A tryptophan sits on one of the helices of this target, a YCII-related domain-containing protein from Actinomycetes. With a nearby phenylalanine, it forms an aromatic patch in a site that also takes in strand residues and several charged side chains.

Target sequence: MKYLILIQSNPQSLAVWETLTEQQRTDFGLGHLRLTEEMRETGVLVASEGLGDPALATQVSVRDGETITSDGPFAEVKEHLAGFYLIDVADLGEAVAWAAKTPDAAYTRVEVRPVLDMSGWEF

Starting minibinder, 63 residues: MSRRERLARRLLQAIQMAYMGLTGSNEISKSELKLYYDAVFDEDEMSFEEFVELAKRRFIVTD

Predicted starting complex, target first:
């Protein structure tokens, strides 16, 4: 079963960052490397990526067949998806165990969300 | 892709995940990159200059 481990950026996470020493920031990044390598060695990692700055986002909608774009995030949005791990594990309990190993879980929090697998649907 | 290049890309991906998770920014200084580089590589495997060029594909690298 596939799960996303979602890493969010918000004012609280920025405040945490500003409290970290240079060594703690380095260890935070190396912690992600070690976790990713462990996921690969175990065979559970499907994909992982960090996302670009929300200021680089483009909003897209369609009205009467016309594509409309707007740069940047909505001004009111304070929480942005910063990155993800996509993992293939037996159940939610395993997904949570992997999420607990993220450096982010120790300082802020991460979200685990199941991915719908439509490839095995019976009709 | 070589083993050293694959390791460098994995390191940079991990840094990007970490920095975006806390700051929401893709900026990183050369001094910060040097700390990561020194933790992972010997100069025989990849030069720091080569590592910085790979980093520029994912980051705005500052001095």
């Amino acid at each position: 079963m596939k799960y996303l481990i979602l890493i969010q950026s918000n004012p609280q996470s920025l405040a945490v960052w500003e409290t970290l020493t240079e060594q703690q920031r380095t260890d935070f990044g190396l912690g992600h490397l070690r976790l990713t390598e462990e996921m690969r060695e175990t065979g559970v990692l499907v994909a992982s990526e960090g996302l670009g700055d929300p200021a680089l986002a483009t909003q897209v909608s369609v009205r009467d067949g016309e594509t409309i774009t707007s740069d940047g995030p909505f001004a009111e949005v304070k929480e942005h998806l910063a990155g993800f791990y996509l993992i293939d594990v037996a159940d939610l309990g395993e997904a949570v165990a992997w999420a607990a190993k993220t450096p982010d879980a120790a300082y802020t929090r991460v979200e685990v969300r199941p991915v719908l697998d439509m490839s095995g649907w019976e009709f | 892709m070589s083993r050293r290049e694959r390791l460098a890309r994995r390191l940079l991906q991990a840094i990007q995940m970490a920095y975006m998770g806390l700051t929401g920014s893709n900026e990183i200084s050369k001094s910060e990159l040097k700390l990561y580089y020194d933790a992972v590589f010997d100069e025989d495997e990849m030069s720091f200059e080569e590592f910085v060029e790979l980093a520029k594909r994912r980051f705005i690298v500052t001095d």

The binder's first helix runs across the site and meets that tryptophan, W17, at its far end. Its second helix rests against target residues E22 to L30. Each mutant is built on the current lead, initially the starting design, and compared with it. All structures and binding effects here come from calculation, not experiment.

## Mutant 1: R10S

R10S, in the binder's first helix, is predicted to be neutral. The arginine forms a salt bridge with target E37 but also lies against the positively charged target R40, while serine hardly reaches either. Losing an attraction and a repulsion together may even out, and R10 stays.

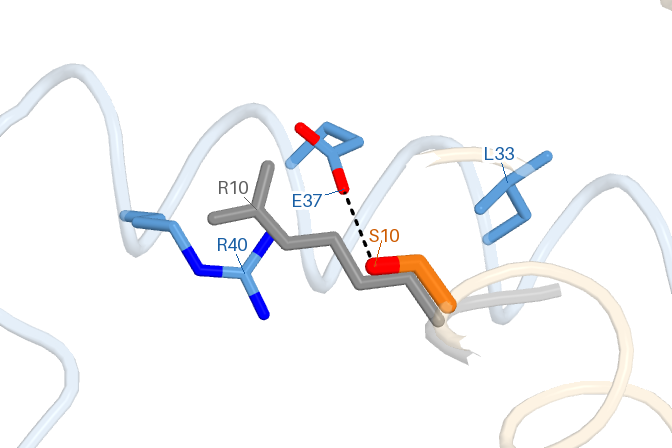
R10S, with the old side chain in gray, the new one in orange, and target L33, E37 and R40 in blue. Each close-up shows one of several predicted models, with close polar atoms joined by dashes; the description keeps to bonds found in a majority of the models.

## Mutant 2: L22V

With L22V, near the end of the first helix, computed binding holds steady. Valine gives up leucine's backbone hydrogen bonds to target S13 and L14 but still sits against S13, W17 and F28. Keeping that aromatic patch covered may be enough. The current lead is unchanged.

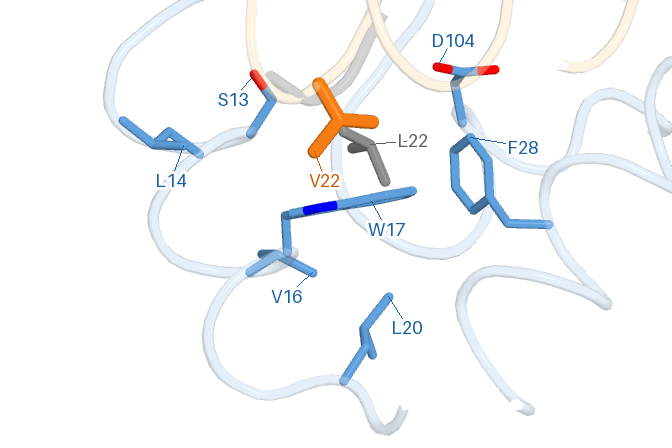
L22V among target S13, L14, W17 and F28.

## Mutant 3: L35K

L35K, in the second helix, leaves predicted affinity about where it was. Leucine rests on target E22 and T26, whereas lysine keeps only E22 and, despite its opposite charge, forms no salt bridge with it. The replacement is not kept.

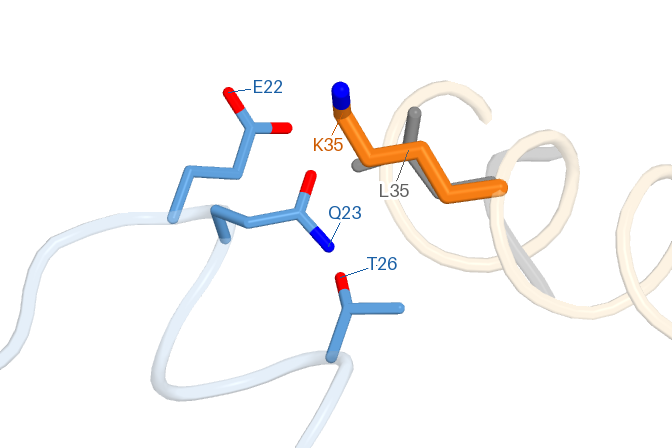
L35K beside target E22, Q23 and T26.

## Mutant 4: T23G and L35R

When T23G and L35R are made together, the modelled interface improves greatly. Arginine preserves leucine's contacts with target E22 and T26, and its long, charged side chain adds a salt bridge to E22 and a hydrogen bond to target Q23.

At the end of the first helix, glycine largely gives up threonine's contact with target W17, while the neighbouring binder L22 now reaches target V16 and Y107. Removing the side chain may let the helix tip settle differently. This mutant cannot divide the credit, and both replacements enter the current lead.

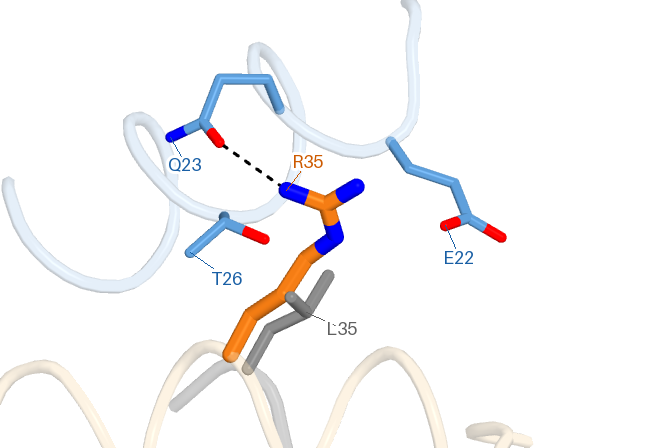
L35R beside target E22, Q23 and T26.

## Mutant 5: A18L and Y36N

Combining A18L with Y36N sends computed binding sharply down. In the first helix, alanine fits against target F28 and H32; leucine keeps F28 but trades H32 for W17, R25 and G29. In the second, asparagine loses tyrosine's hydrogen bond to the target R25 backbone and most of its contact with target T26, G29 and L30. Crowding, lost packing or both could be responsible.

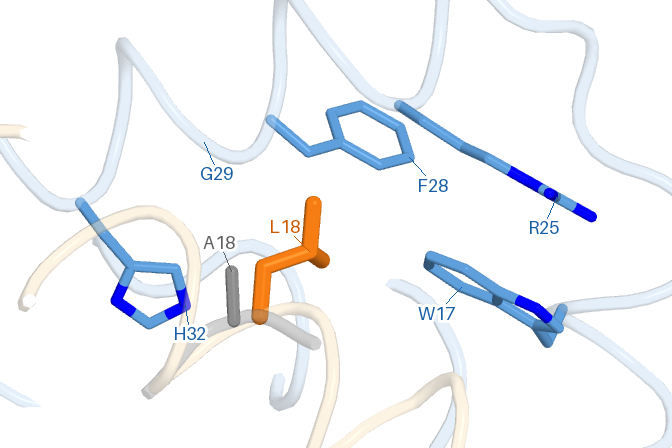
A18L among target W17, R25, F28, G29 and H32.

## Mutant 6: A14G

A14G is predicted to be deleterious. Alanine's methyl group nestles against target H32 and L33, which glycine only grazes. Glycine also tends to destabilize the middle of a helix, so the cost may come from both packing and flexibility.

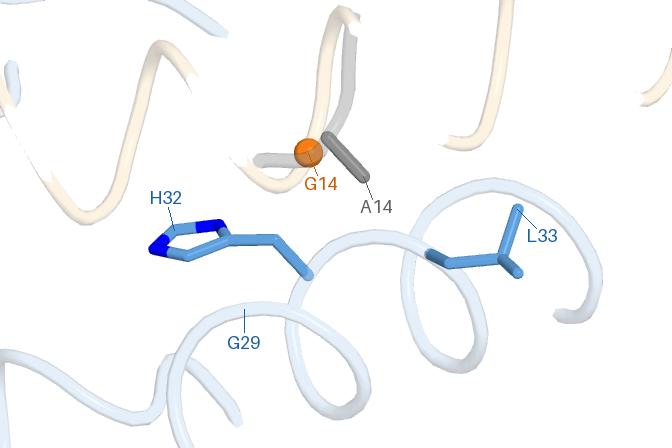
A14G next to target G29, H32 and L33.

## Mutant 7: A18Q and R35K

With A18Q and R35K, predicted affinity falls steeply. The binder can no longer be placed reliably, so there are no new contacts to interpret. Glutamine may be too large for alanine's spot by target F28, and lysine may fail to reproduce arginine's bonds to target E22 and Q23.

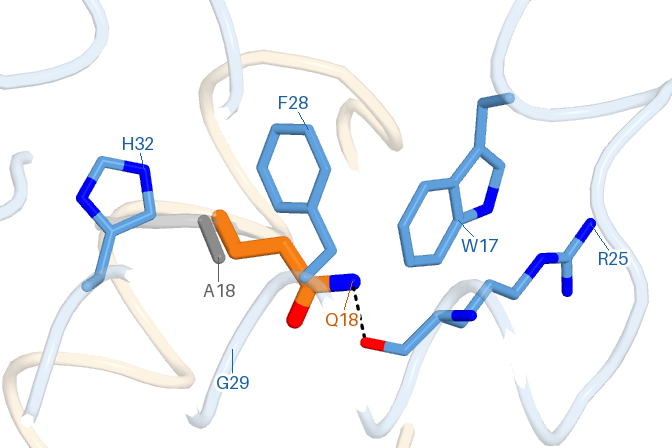
A18Q with target W17, R25, F28 and H32.

## Mutant 8: A18Y and S25N

The pair A18Y and S25N is predicted to be strongly deleterious, and the bound arrangement is again uncertain. Binder S25 lies in a loop with no consistent target contact, which casts suspicion on the bulky tyrosine. Every enlargement of binder A18 has fared badly, though always alongside another replacement.

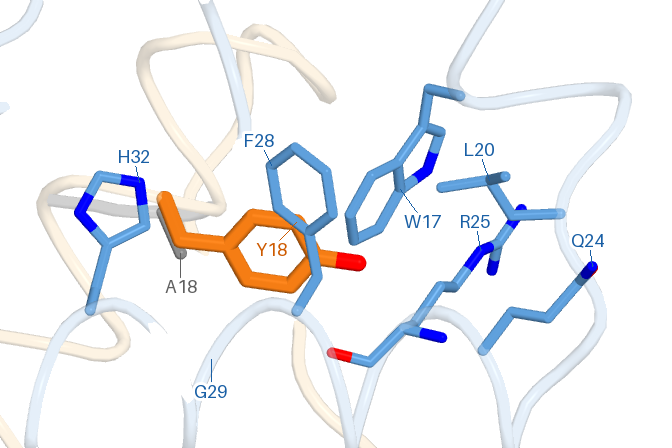
A18Y with target W17, L20, R25, F28 and H32.

## Mutant 9: M17I

M17I, in the first helix, raises predicted affinity and joins the current lead. Methionine spreads across target I7, H32, S48, E49 and Y85, while isoleucine touches just E49 and Y85. The contacts alone do not explain the gain, although a compact, less flexible side chain may be easier to seat against these strands.

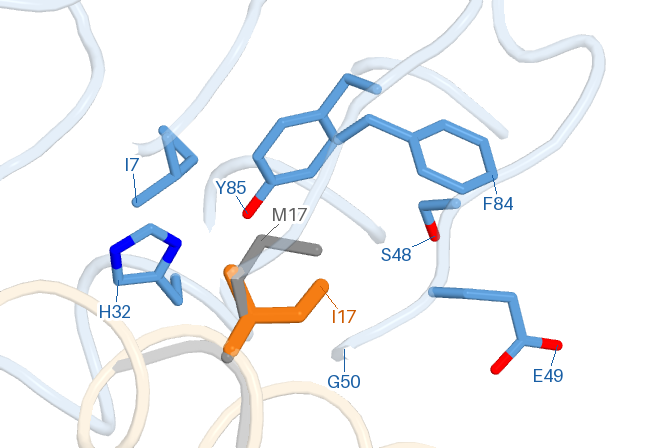
M17I facing target I7, H32, S48, E49 and Y85.

## Mutant 10: Q16E and E32M

With Q16E and E32M, computed binding goes up. In the first helix, glutamate settles against target G50, which glutamine only brushed. In the second, the old glutamate scarcely reached target R25, whereas methionine lies along E22, R25 and T26. The carbon portions of such polar residues can offer a useful surface to a hydrophobic side chain. Either replacement could account for the gain, and both are carried forward.

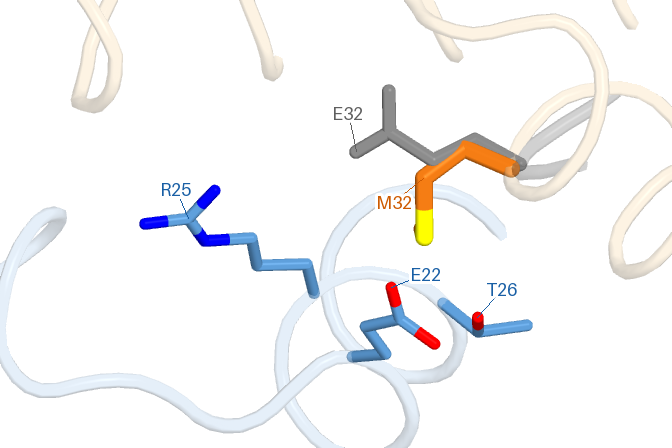
E32M alongside target E22, R25 and T26.

## Mutant 11: M20V and A39L

M20V plus A39L makes the modelled interface deteriorate badly. In the first helix, methionine contacts target D53 and A82 and makes a backbone hydrogen bond to target S9; the shorter valine retains only A82. In the second, leucine meets target L30 more loosely than alanine did, despite its size. Both positions lose contact, so neither can be singled out.

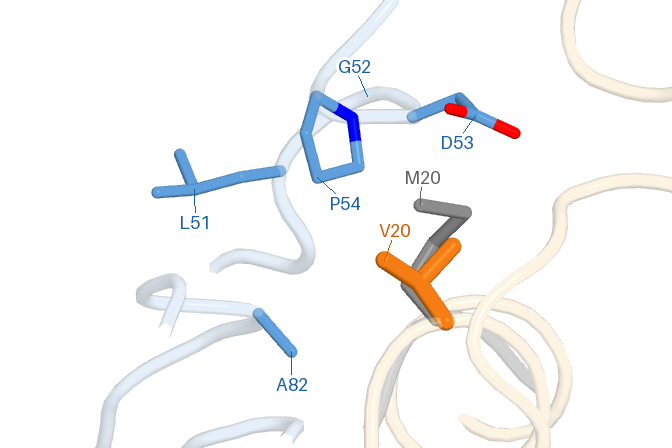
M20V near target L51, G52, D53 and A82.

## Mutant 12: I60V

I60V makes no appreciable difference to computed binding. The position lies in a strand near the binder's C-terminus, where neither side chain has a lasting contact with the target. The current lead keeps isoleucine.

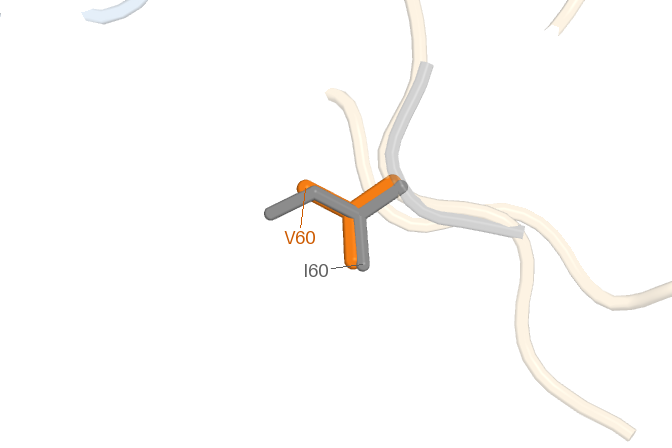
I60V, with no target residue near enough to be shown.

## Mutant 13: G21N

After G21N, late in the first helix, predicted affinity falls a long way. Asparagine keeps glycine's backbone hydrogen bond to target S9, adds bonds to target S13 and D104, and touches I7 and A82. Meanwhile, binder L22 loses target V16 and Y107, and binder E16 loses target G50. Making room for a side chain here may displace its neighbours, at a cost the new bonds cannot repay.

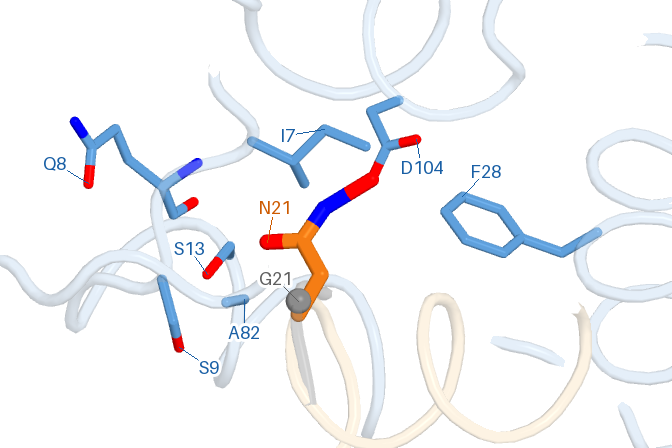
G21N among target I7, S9, S13, A82 and D104.

## Mutant 14: L22M and Y37H

Together, L22M and Y37H are predicted to be neutral. Methionine keeps all of leucine's partners around target W17 and extends to target D104 and T108, with no evident benefit. Binder position 37, in the second helix, makes no steady contact as either residue. Neither replacement is adopted.

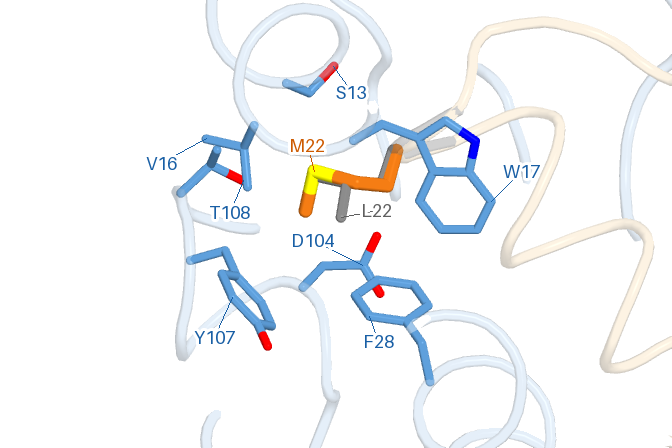
L22M among target V16, W17, F28, D104, Y107 and T108.

## Mutant 15: L22D

L22D drives computed binding far down. Aspartate still meets target W17 and F28 but loses S13, V16 and Y107, and it brings a negative charge close to target D104. Since valine and methionine were tolerated, the likely problem is putting an acid into a hydrophobic pocket beside another acid.

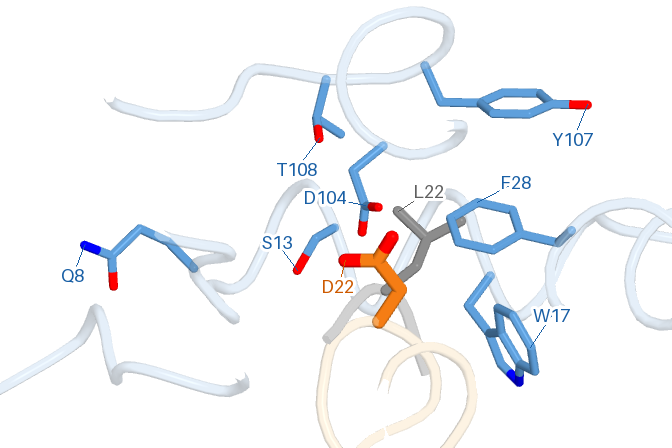
L22D near target W17, F28, D104 and Y107.

## Mutant 16: G23S

With G23S, the modelled interface deteriorates. Serine presses on target W17, as the original threonine did. Backbone hydrogen bonds to target S13 and L14 return, while binder G21 loses its bond to target S9 and binder L22 leaves target Y107. This partial return to the starting arrangement suggests that glycine contributed to the gain in mutant 4.

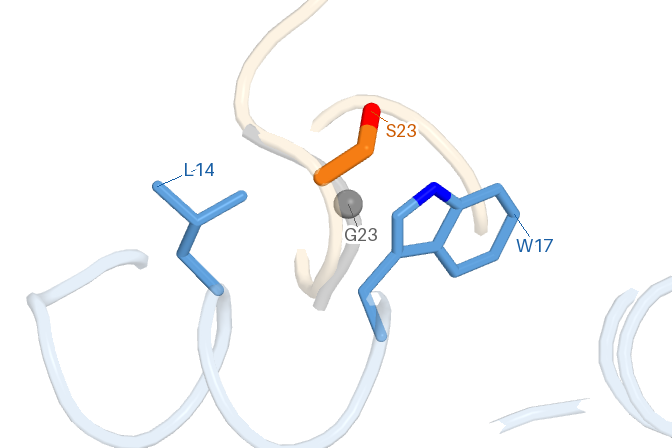
G23S beside target L14 and W17.

## Mutant 17: R9Y and E16S

R9Y and E16S, both in the first helix, leave predicted affinity essentially unchanged and are not kept. Tyrosine skims target E49 where arginine had no stable partner, and serine loosens glutamate's contact with target G50. Binder E16 thus seems dispensable, which hints, without proving it, that E32M mattered more in mutant 10.

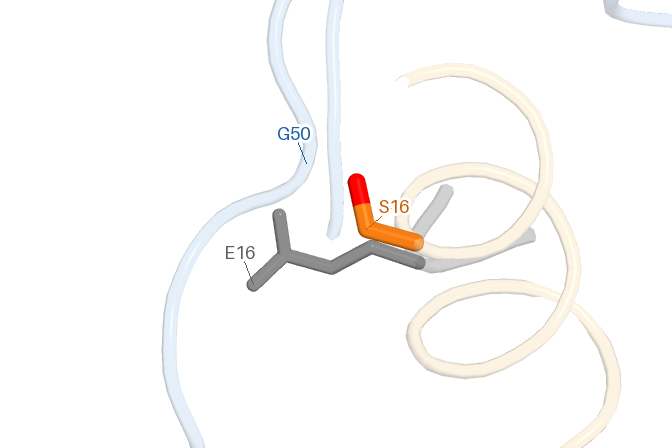
E16S next to target G50.

## Mutant 18: I17Y

I17Y lowers computed binding. Tyrosine keeps isoleucine's current partners, target H32 and E49, adds I7, G50, G83 and Y85, and hydrogen-bonds to the target backbone at E49 and F84. Binder Q13, however, loses its hydrogen bond to target E49. The contacts give no clear explanation, though the ring may be too bulky to fit comfortably.

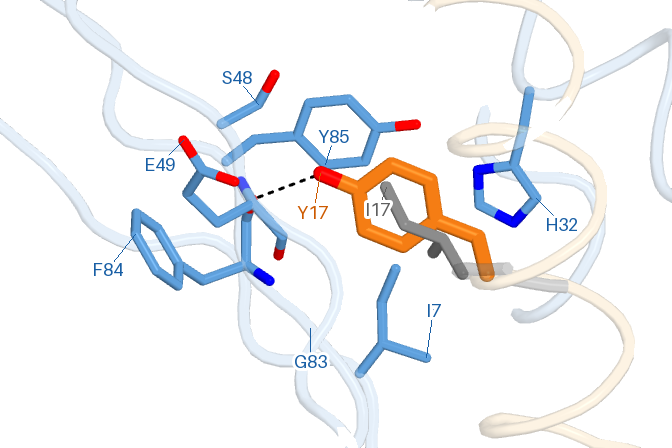
I17Y facing target I7, H32, E49, G83, F84 and Y85.

## Mutant 19: L11D and I17E

L11D with I17E is predicted to be severely deleterious. Where leucine lightly touched target L30 and L33, aspartate sits on L33, near the like charge of target E37. Glutamate leaves target H32 and forms hydrogen bonds to target S48 and the backbone of E49 and G50. Repulsion, the cost of stripping water from these new charges on the first helix, or both may outweigh those bonds.

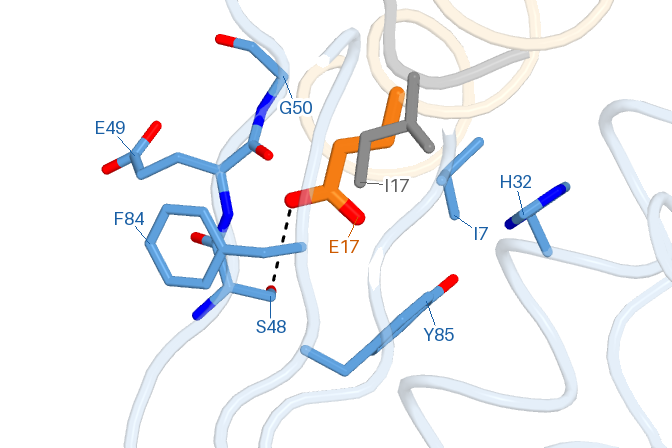
I17E facing target H32, S48, E49 and G50.

## What this target wants

The best design overall is mutant 10, which carries Q16E, M17I, T23G, E32M and L35R. Its predicted affinity is far above that of the starting design, and its interface is modelled with confidence.

Final sequence: MSRRERLARRLLQAIEIAYMGLGGSNEISKSMLKRYYDAVFDEDEMSFEEFVELAKRRFIVTD

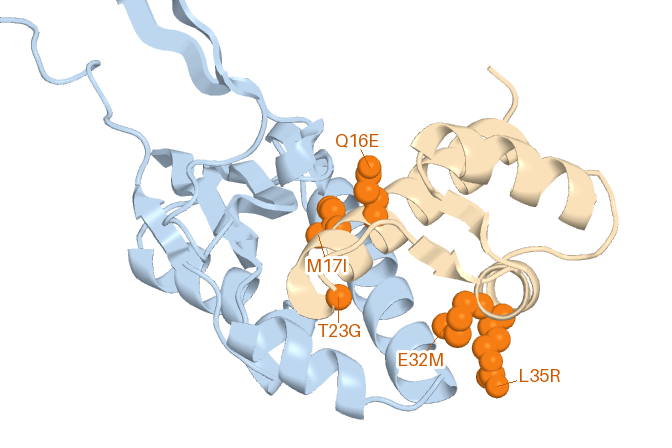
The final complex, with the target in pale blue, the binder in pale orange and the side chains that differ from the start as orange spheres.

Along the binder's first helix, the predictions favor a close fit over extra contacts. That means alanine at position 14, against target H32 and L33, and probably at 18, against target F28. Binder position 17 does best with a compact hydrophobic isoleucine, and positions 21 and 23 with glycine. Position 22 needs a nonpolar side chain for target W17 and F28, with some latitude in size, and binder M20 appears worth keeping.

On the second helix, the favored combination is M32 lying along the target helix, R35 pairing with target E22 and Q23, and Y36 and A39 covering target L30. The support for these choices comes from paired replacements, so their individual worth is less certain.

The predictions argue against adding side chains at the binder's helix-tip glycines, removing the methyl group at 14, or adding bulk at 17 or 18. They also disfavor an acid at binder position 22, and acids at 11 and 17 together. On this target, new hydrogen bonds do not appear to rescue a side chain of unsuitable size or charge.